User: The target is a winged helix-turn-helix transcriptional regulator from Acidobacteriota.

Target sequence: MAKRRIDGGARLGALVEAAKGLAHPARLRLLGMLATGELCVCQMTAVIGLAPSTVSRHLSVLARGGLVAERKEGKLVFYRLNEEGIAADLLAALVGELATDATAKADRAEIVRLRRIPVATLCAADLDLVAIGVRRPSAAPRPTAGA

Starting binder: PPPPPASAEEEYEALWQALQDLIRQLRHIVRRFLRQQRQRGGPPGEEEYQRQEEQNEQQVKRLLDAFERRSQRQYRRWRRRRRRRRRRRRRRRA

Co-folded model of the target and the binder:
């Protein structure tokens, strides 16, 4: 087997980009959720409580750092943890903090509950619990219903 | 003929030590970042997330700059030691 030539500058650059991905609490929470397996963006958005565009931006930062990989299926966007490379090695060294943190544990419990809902249903409903029959409407403000 | 020059193992080991120090420091930072979430008492607003991200990025930037400087110093030291061993062999010491 031919020995791979690894440029020290390229390896350092990849490590720096992976480490930048870890520099935000929201991104650490997303990584903790993804430790349960591949997830759709809408599932993570439902748990984390940030705007969908903000979640997508965080996931892009994680992907740029090599920590996660994207997969598209029609209009649905899925992410999973990368299992190889320097970024995966770095994440494995930090897994204990994600596994034992109370917020990350609560996030994973919410993900387990959401996995009972088909992804297409959850994503189409814009996470509105009333629209998918989980919760009864209380009092509606004046509706802005179009045709 | 003299033996081959020092192998890439010395360079790899120097980088490995720097990497282990970086991982140790990142563990500390990760623990603190997750603690920031808990101490809020509720989800933070968008402005507070942006402020946290800026502070966190500066902290990580300082860490990565120090890591890069250390890695470059270790590489330069390795090159100097290699030059000294070649000069000693040329002076024909037993």
């Amino acid at each position: 087997m031919a020995k791979r030539r690894i440029d020290g500058g390229a390896r350092l650059g990849a490590l720096v980009e992976a480490a930048k991905g870890l520099a935000h609490p929201a991104r650490l929470r997303l990584l903790g959720m993804l430790a349960t397996g591949e997830l759709c963006v809408c599932q993570m958005t439902a748990v984390i409580g940030l705007a969908p565009s903000t979640v997508s931006r965080h996931l892009s930062v994680l992907a740029r750092g090599g920590l996660v990989a994207e997969r598209k299926e029609g209009k649905l966007v899925f992410y999973r943890l990368n299992e190889e490379g320097i970024a995966a090695d770095l994440l494995a060294a930090l897994v204990g903090e994600l596994a034992t943190d109370a917020t990350a544990k609560a996030d994973r419990a919410e993900i387990v509950r959401l996995r009972r809902i088909p992804v297409a249903t959850l994503c189409a409903a814009d996470l509105d619990l009333v629209a998918i029959g989980v919760r009864r409407p209380s009092a509606a403000p004046r509706p802005t219903a179009g045709a | 003929p003299p033996p081959p020059p020092a192998s890439a193992e010395e360079e790899y080991e120097a980088l490995w030590q720097a990497l282990q120090d970086l991982i140790r420091q990142l563990r500390h930072i990760v623990r603190r970042f997750l603690r920031q979430q808990r101490q809020r008492g509720g989800p933070p607003g968008e402005e507070e997330y942006q402020r946290q991200e800026e502070q966190n990025e500066q902290q990580v930037k300082r860490l990565l700059d120090a890591f890069e400087r250390r890695s470059q110093r270790q590489y330069r030291r390795w090159r100097r030691r290699r030059r000294r061993r070649r000069r000693r062999r040329r002076r024909r010491r037993a």

All structures and outcomes here are model predictions, with no experimental measurement behind them.

What does Y49V/F67L do to the binder?

Reply: It gives a predicted loss, so the starting design remains the template, the best design so far. In binder helix 2, Tyr49 rests on target His24 and Phe67 on target Leu12 and Leu15. Smaller side chains may fall short of these partners, but the variant has no reliable pose to confirm that.

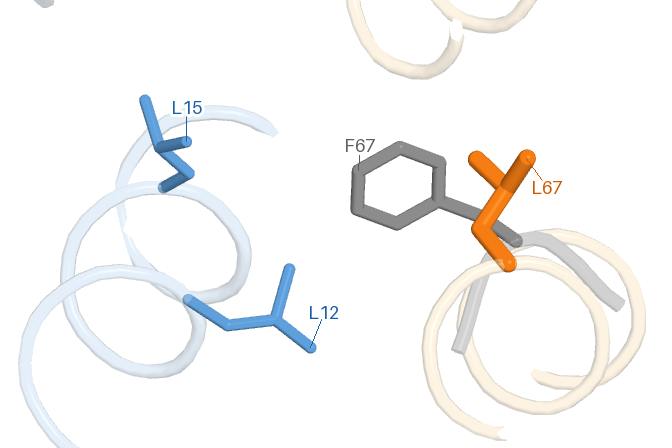
F67L near target Leu12 and Leu15, with the old side chain gray, the new one orange and target residues blue. Dashes in these pictures mark polar contacts in a single prediction; a bond that most other predictions lack is treated as absent in the text.

User: What about L34N/E57G?

Reply: This is a predicted loss. Leu34, in binder helix 1, lies against target Leu28 and Asp101, while Glu57 in helix 2 only grazes target Ala23. The variant's placement is uncertain. Asparagine offers less nonpolar surface and glycine tends to loosen a helix, so either could be responsible.

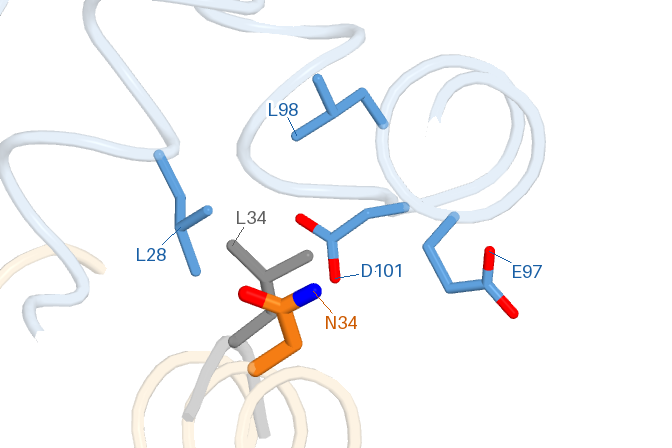
L34N, overlaid on the template's pose, near target Leu28 and Asp101.

User: And L34I/L64M?

Reply: The result is a predicted loss, with no dependable pose. Both mutations stay hydrophobic, so shape may be the issue. Isoleucine branches close to the backbone and may fit poorly against target Leu28, while flexible methionine replaces a helix 2 leucine that sits on target Ala19.

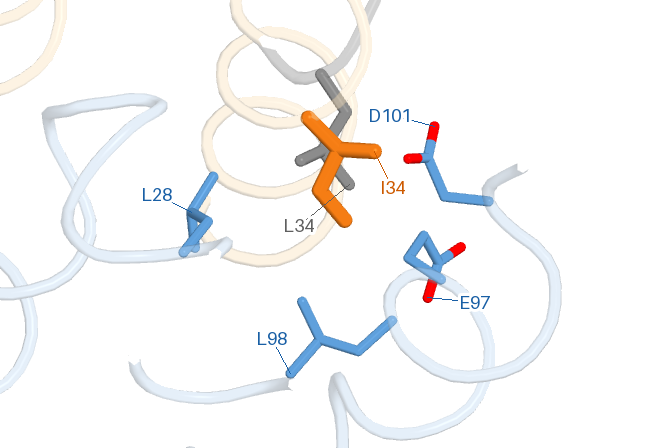
L34I, overlaid on the template's pose, beside target Leu28 and Asp101.

User: How does R27K/L34I fare?

Reply: It brings a predicted loss. Binder Arg27, in helix 1, hydrogen-bonds to the backbone of target Ala93 and lies along Leu94 and Glu97. Lysine keeps the charge but lacks arginine's broad hydrogen-bonding head. The pose is unresolved, and since L34I appears in the previous variant too, lysine cannot be singled out.

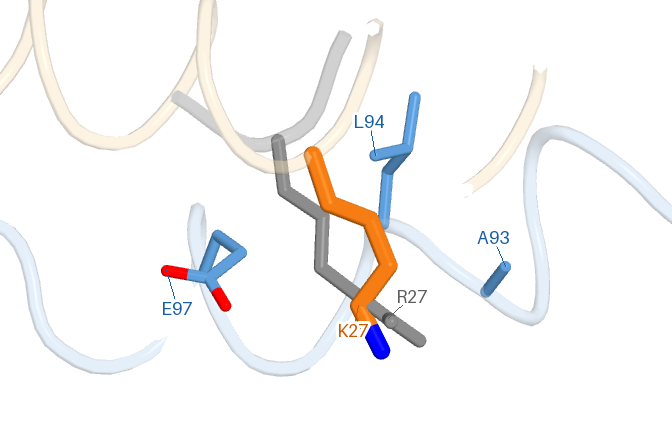
R27K near target Ala93, Leu94 and Glu97.

User: What happens with L19E/Q37R?

Reply: A large predicted gain makes this the new template. In binder helix 1, Leu19 touches target Leu15, whereas Glu19 forms a salt bridge with target Arg11 and contacts Leu12 and Ile86. Further along, Gln37 lies by target Pro25 and Arg29, while Arg37 pairs with target Asp101 and touches Thr103.

The binder also shifts: its Ile23, Leu26 and Val30 pick up target Leu15, Ala19 and Leu22 respectively, though its Arg27 loses the backbone hydrogen bond. Complementary charges at two distant points plausibly settle the helix into a better position, but their shares cannot be separated.

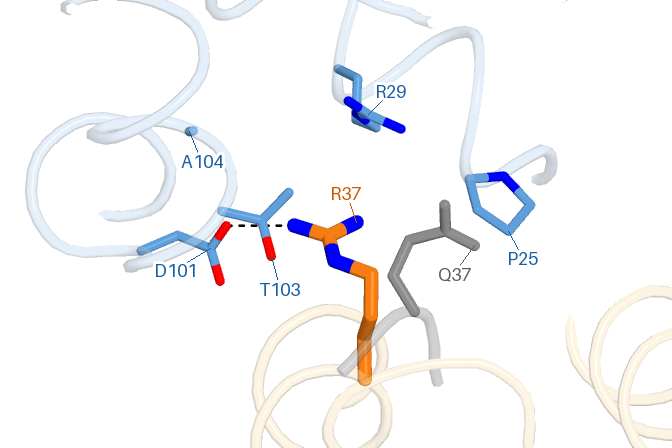
Q37R with target Pro25, Arg29, Asp101 and Thr103.

User: What does V30M/F33V do on that template?

Reply: It causes a large predicted loss. In binder helix 1, Val30 nestles among target Leu22, Leu28 and Leu94. Met30 gives up Leu22 and extends to Glu97 and Leu98. Val33 keeps Phe33's contact with target Leu28 and adds His24 and Pro25. The binder moves, taking its Ile23 off target Leu15 and bringing its Arg37 near the like-charged target Arg29. Redistributing bulk along the helix may spoil its seating despite the new contacts.

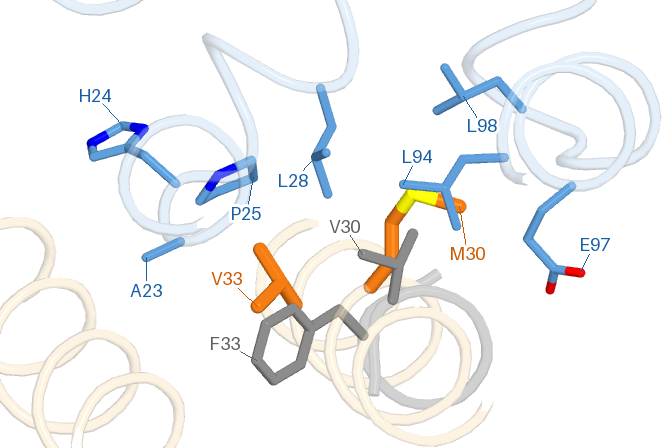
V30M/F33V with target His24, Pro25, Leu28, Leu94 and Leu98.

User: And L22Q/F33I?

Reply: Here too the predicted loss is large. Binder Leu22, in helix 1, covers target Leu15, and binder Phe33 covers target Leu28. A polar glutamine and a smaller, branched isoleucine could each weaken that hydrophobic packing, though the variant cannot be placed well enough to tell.

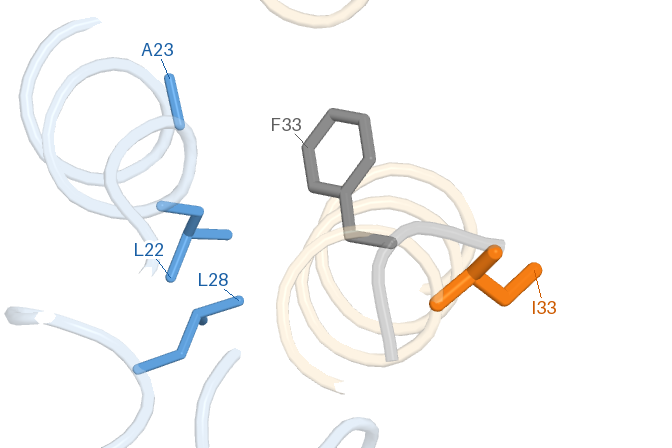
F33I, overlaid on the template's pose, near target Leu22, Ala23 and Leu28.

User: What comes of N56H/Y75V?

Reply: This is a predicted gain, and it becomes the template. In binder helix 2, Asn56 merely brushes target Ala23. His56 hydrogen-bonds to the backbone of target Leu22 and rests on Ala23 and Pro25, its ring offering both a polar group and a flat surface. As the pose adjusts, binder Phe33 gains target Pro25 and binder Leu64 trades target Val16 for Lys20. Position 75, in helix 3, has no lasting target contact either way, so His56 is the likelier contributor, though it is not isolated.

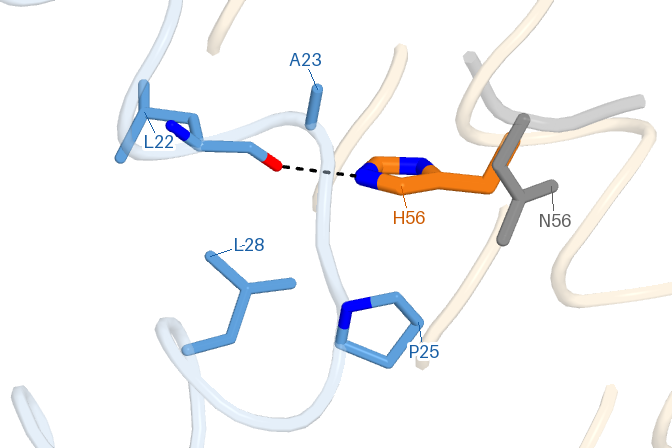
N56H with target Leu22, Ala23 and Pro25.

User: How about F67Y/W78Y?

Reply: The variant shows a large predicted loss. Binder Tyr67 keeps Phe67's contacts with target Leu12 and Val16 and adds Leu15, while position 78, in helix 3, makes no stable target contact before or after. Binder Glu19 loses target Leu12, and binder Ile23 loses target Leu15. Placing a hydroxyl in a nonpolar patch may be costly, but the contacts alone do not explain so large a drop.

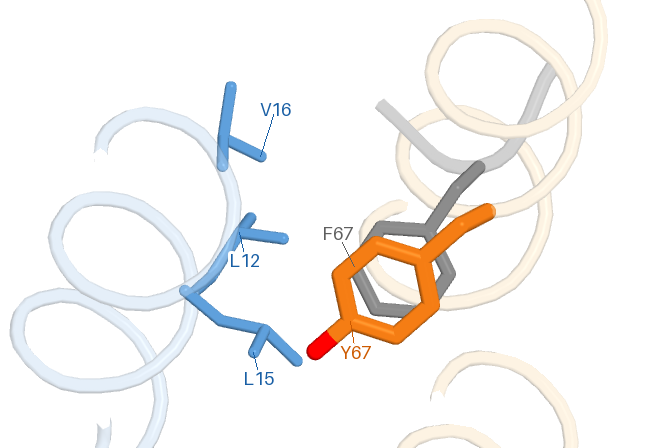
F67Y against target Leu12, Leu15 and Val16.

User: What is the effect of R27Y/R31K?

Reply: A predicted loss. In this template, binder Arg27 again hydrogen-bonds to the backbone of target Ala93, and both it and Arg31, a helical turn away, form salt bridges with target Glu97. Tyr27 lies on target Leu90, Ala93 and Leu94 without either polar link, and Lys31 touches Glu97 without bridging to it. The added packing apparently cannot replace those bonds.

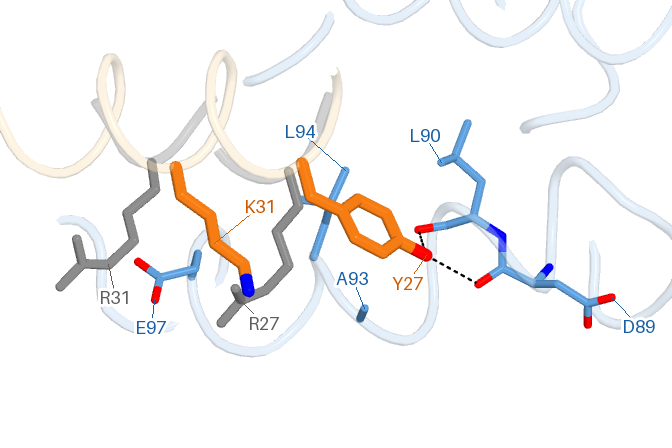
R27Y/R31K near target Leu90, Ala93, Leu94 and Glu97.

User: And L26F/F67L?

Reply: That pair leads to a large predicted loss. In binder helix 1, Leu26 fits against target Ala19 and Leu90, while Phe26 swaps Ala19 for Leu22. Binder Leu67 holds neither target Leu12 nor Val16, both of which Phe67 reaches. The pose changes, and binder Ile23, Arg27 and Val30 each lose a target leucine. Too much bulk at 26 and too little at 67 is a reasonable reading.

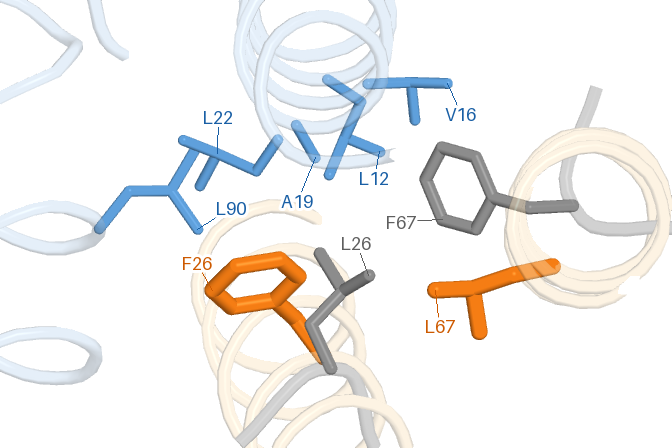
L26F/F67L with target Leu12, Val16, Ala19, Leu22 and Leu90.

User: Where does L15E/F33M land?

Reply: It amounts to a large predicted loss. In binder helix 1, Leu15 skims target Gly8 and Leu12, and Glu15 only skims target Ile6. Binder Met33 retains target Pro25 and Leu28 and adds His24. However, the binder shifts, its His56 loses the hydrogen bond and packing, and its Arg37 approaches target Arg29. As with Val33, contact with His24 comes with a possibly repulsive pose, which suggests that the Phe33 ring helps position the helix.

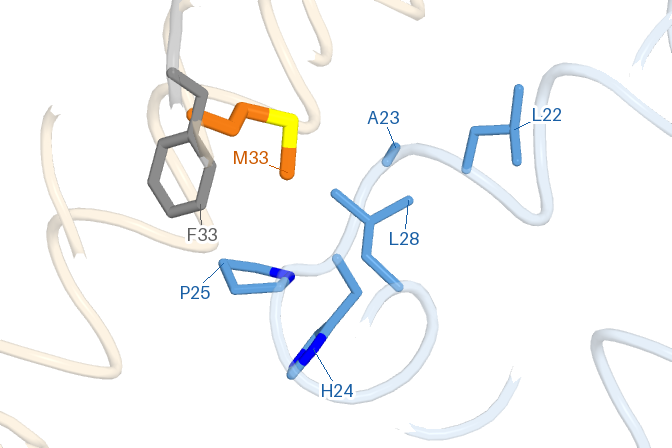
F33M near target His24, Pro25 and Leu28.

User: What about L34M/Y49Q?

Reply: The prediction is essentially unchanged, and the template stays. Binder Met34 keeps Leu34's contact with target Asp101 and exchanges Glu97 for Leu98, so an unbranched hydrophobic chain seems acceptable here. Binder Tyr49 now only grazes target Arg142 and Thr144, leaving little to lose when Gln49 makes no persistent contact.

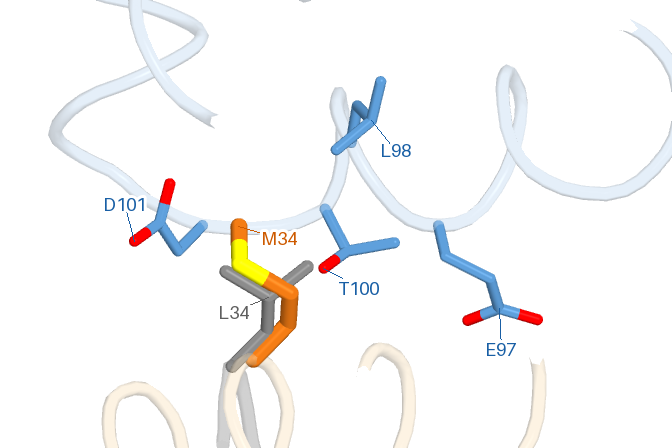
L34M beside target Glu97, Leu98 and Asp101.

User: How does G45Q/H56M compare?

Reply: It registers a predicted loss. Position 45, in a binder loop, stays clear of the target with either residue. Binder Met56 spreads over target Ala23, His24, Pro25 and Leu28, but cannot make histidine's hydrogen bond to the backbone of target Leu22. That bond may matter more than broader packing, although replacing the loop glycine could also contribute.

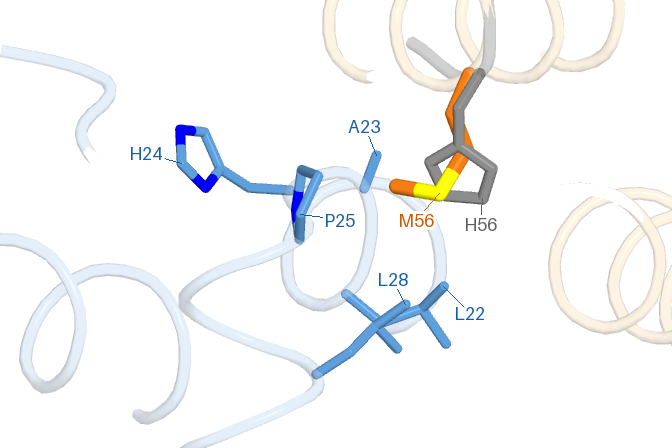
H56M with target Leu22, Ala23, His24, Pro25 and Leu28.

User: What does E19F/L26Y give?

Reply: A large predicted loss, with no trustworthy pose. Binder Phe19 cannot form Glu19's salt bridge with target Arg11. Binder Tyr26 puts a bulky ring where leucine fits between target Ala19 and Leu90, and might crowd the site, as Phe26 may also do.

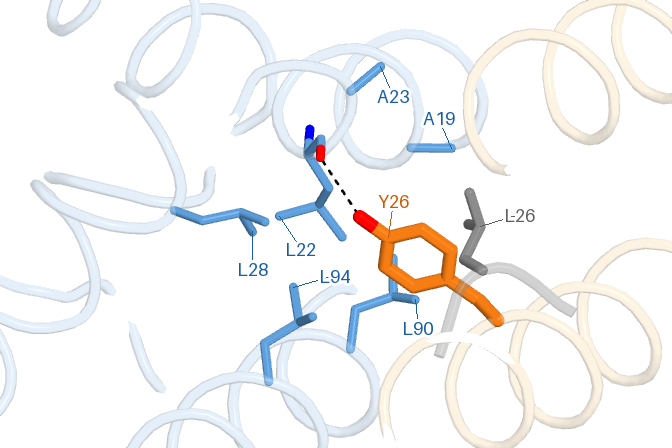
L26Y near target Ala19, Leu22 and Leu90.

User: And E19F/I23M?

Reply: Again the predicted loss is large and the placement uncertain. Besides removing the charge facing target Arg11, this variant replaces binder Ile23, which contacts target Leu15 and Leu90, with a more flexible chain. E19F is common to this variant and the last, which points toward the salt bridge, though neither tests it alone.

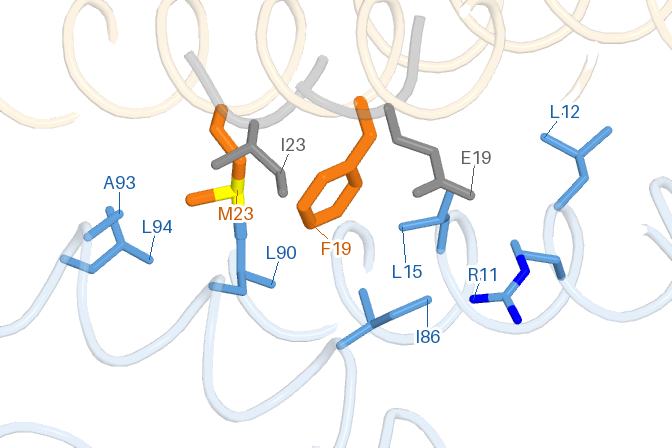
E19F/I23M near target Arg11, Leu12, Leu15 and Leu90.

User: What happens with S71H/W78Y?

Reply: It yields a predicted gain and becomes the template. In a binder loop, Ser71 hardly reaches target Leu12, whereas His71 rests against it. In helix 3, Trp78 has no stable target contact, but Tyr78 lies on target Gly13, Ala14 and Glu17, where the small glycine and alanine leave room for a ring. Binder Leu15 also gains target Gly8 and Leu12, and binder Gln74 gains target Gly9. Tyr78 makes no such contacts when paired with F67Y, so its role seems to depend on its surroundings, perhaps on His71 helping to position helix 3.

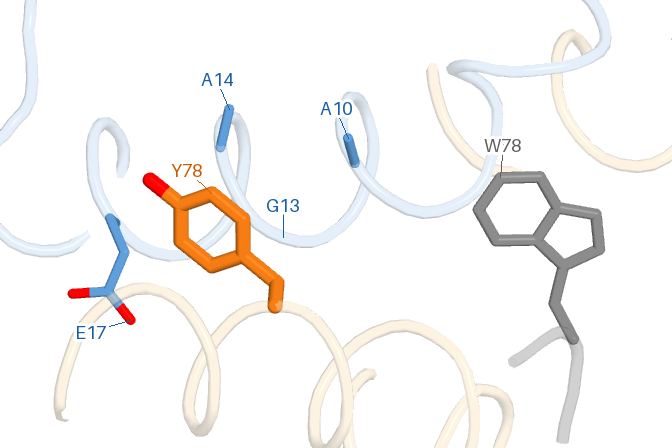
W78Y with target Gly13, Ala14 and Glu17, the previous binder overlaid on the new pose.

User: Which design is best overall?

Reply: This last variant, which carries L19E/Q37R/N56H/S71H/Y75V/W78Y. It shows a large predicted gain over the start, and its interface is modelled with confidence.

Final binder: PPPPPASAEEEYEALWQAEQDLIRQLRHIVRRFLRQRRQRGGPPGEEEYQRQEEQHEQQVKRLLDAFERRHQRQVRRYRRRRRRRRRRRRRRRA

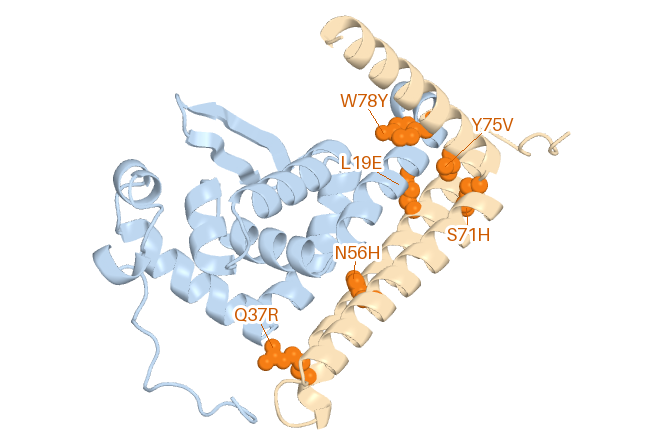
The final complex, with the target pale blue, the binder pale orange and the side chains that differ from the start as orange spheres.

User: What does this target want from a binder?

Reply: The predictions favor a closely fitted hydrophobic face flanked by polar anchors. In binder helix 1, Leu22, Ile23, Leu26 and Val30 cover target Leu15, Ala19, Leu22, Leu28, Leu90 and Leu94. Binder Phe33 supplies a ring for target Pro25 and Leu28, and position 34 takes leucine or methionine.

Around that face, the favored binder residues are an acid at 19 for target Arg11, arginines at 27 and 31 for target Glu97, and arginine at 37, which ends up hydrogen-bonded to target Thr103. Binder His56 bonds to the target's Leu22 backbone, and binder Phe67 covers target Leu12 and Val16. Beyond helix 2, binder His71 and Tyr78 extend the interface over target Leu12 to Ala14, while binder Arg79 and Arg82 pair with target Glu17.

The predictions disfavor variants with larger side chains at binder 26 or 30, replacements for Phe33 or Phe67, asparagine or isoleucine at 34, or polar anchors traded for extra packing. Since every variant pairs two mutations, these preferences for single positions remain inferences.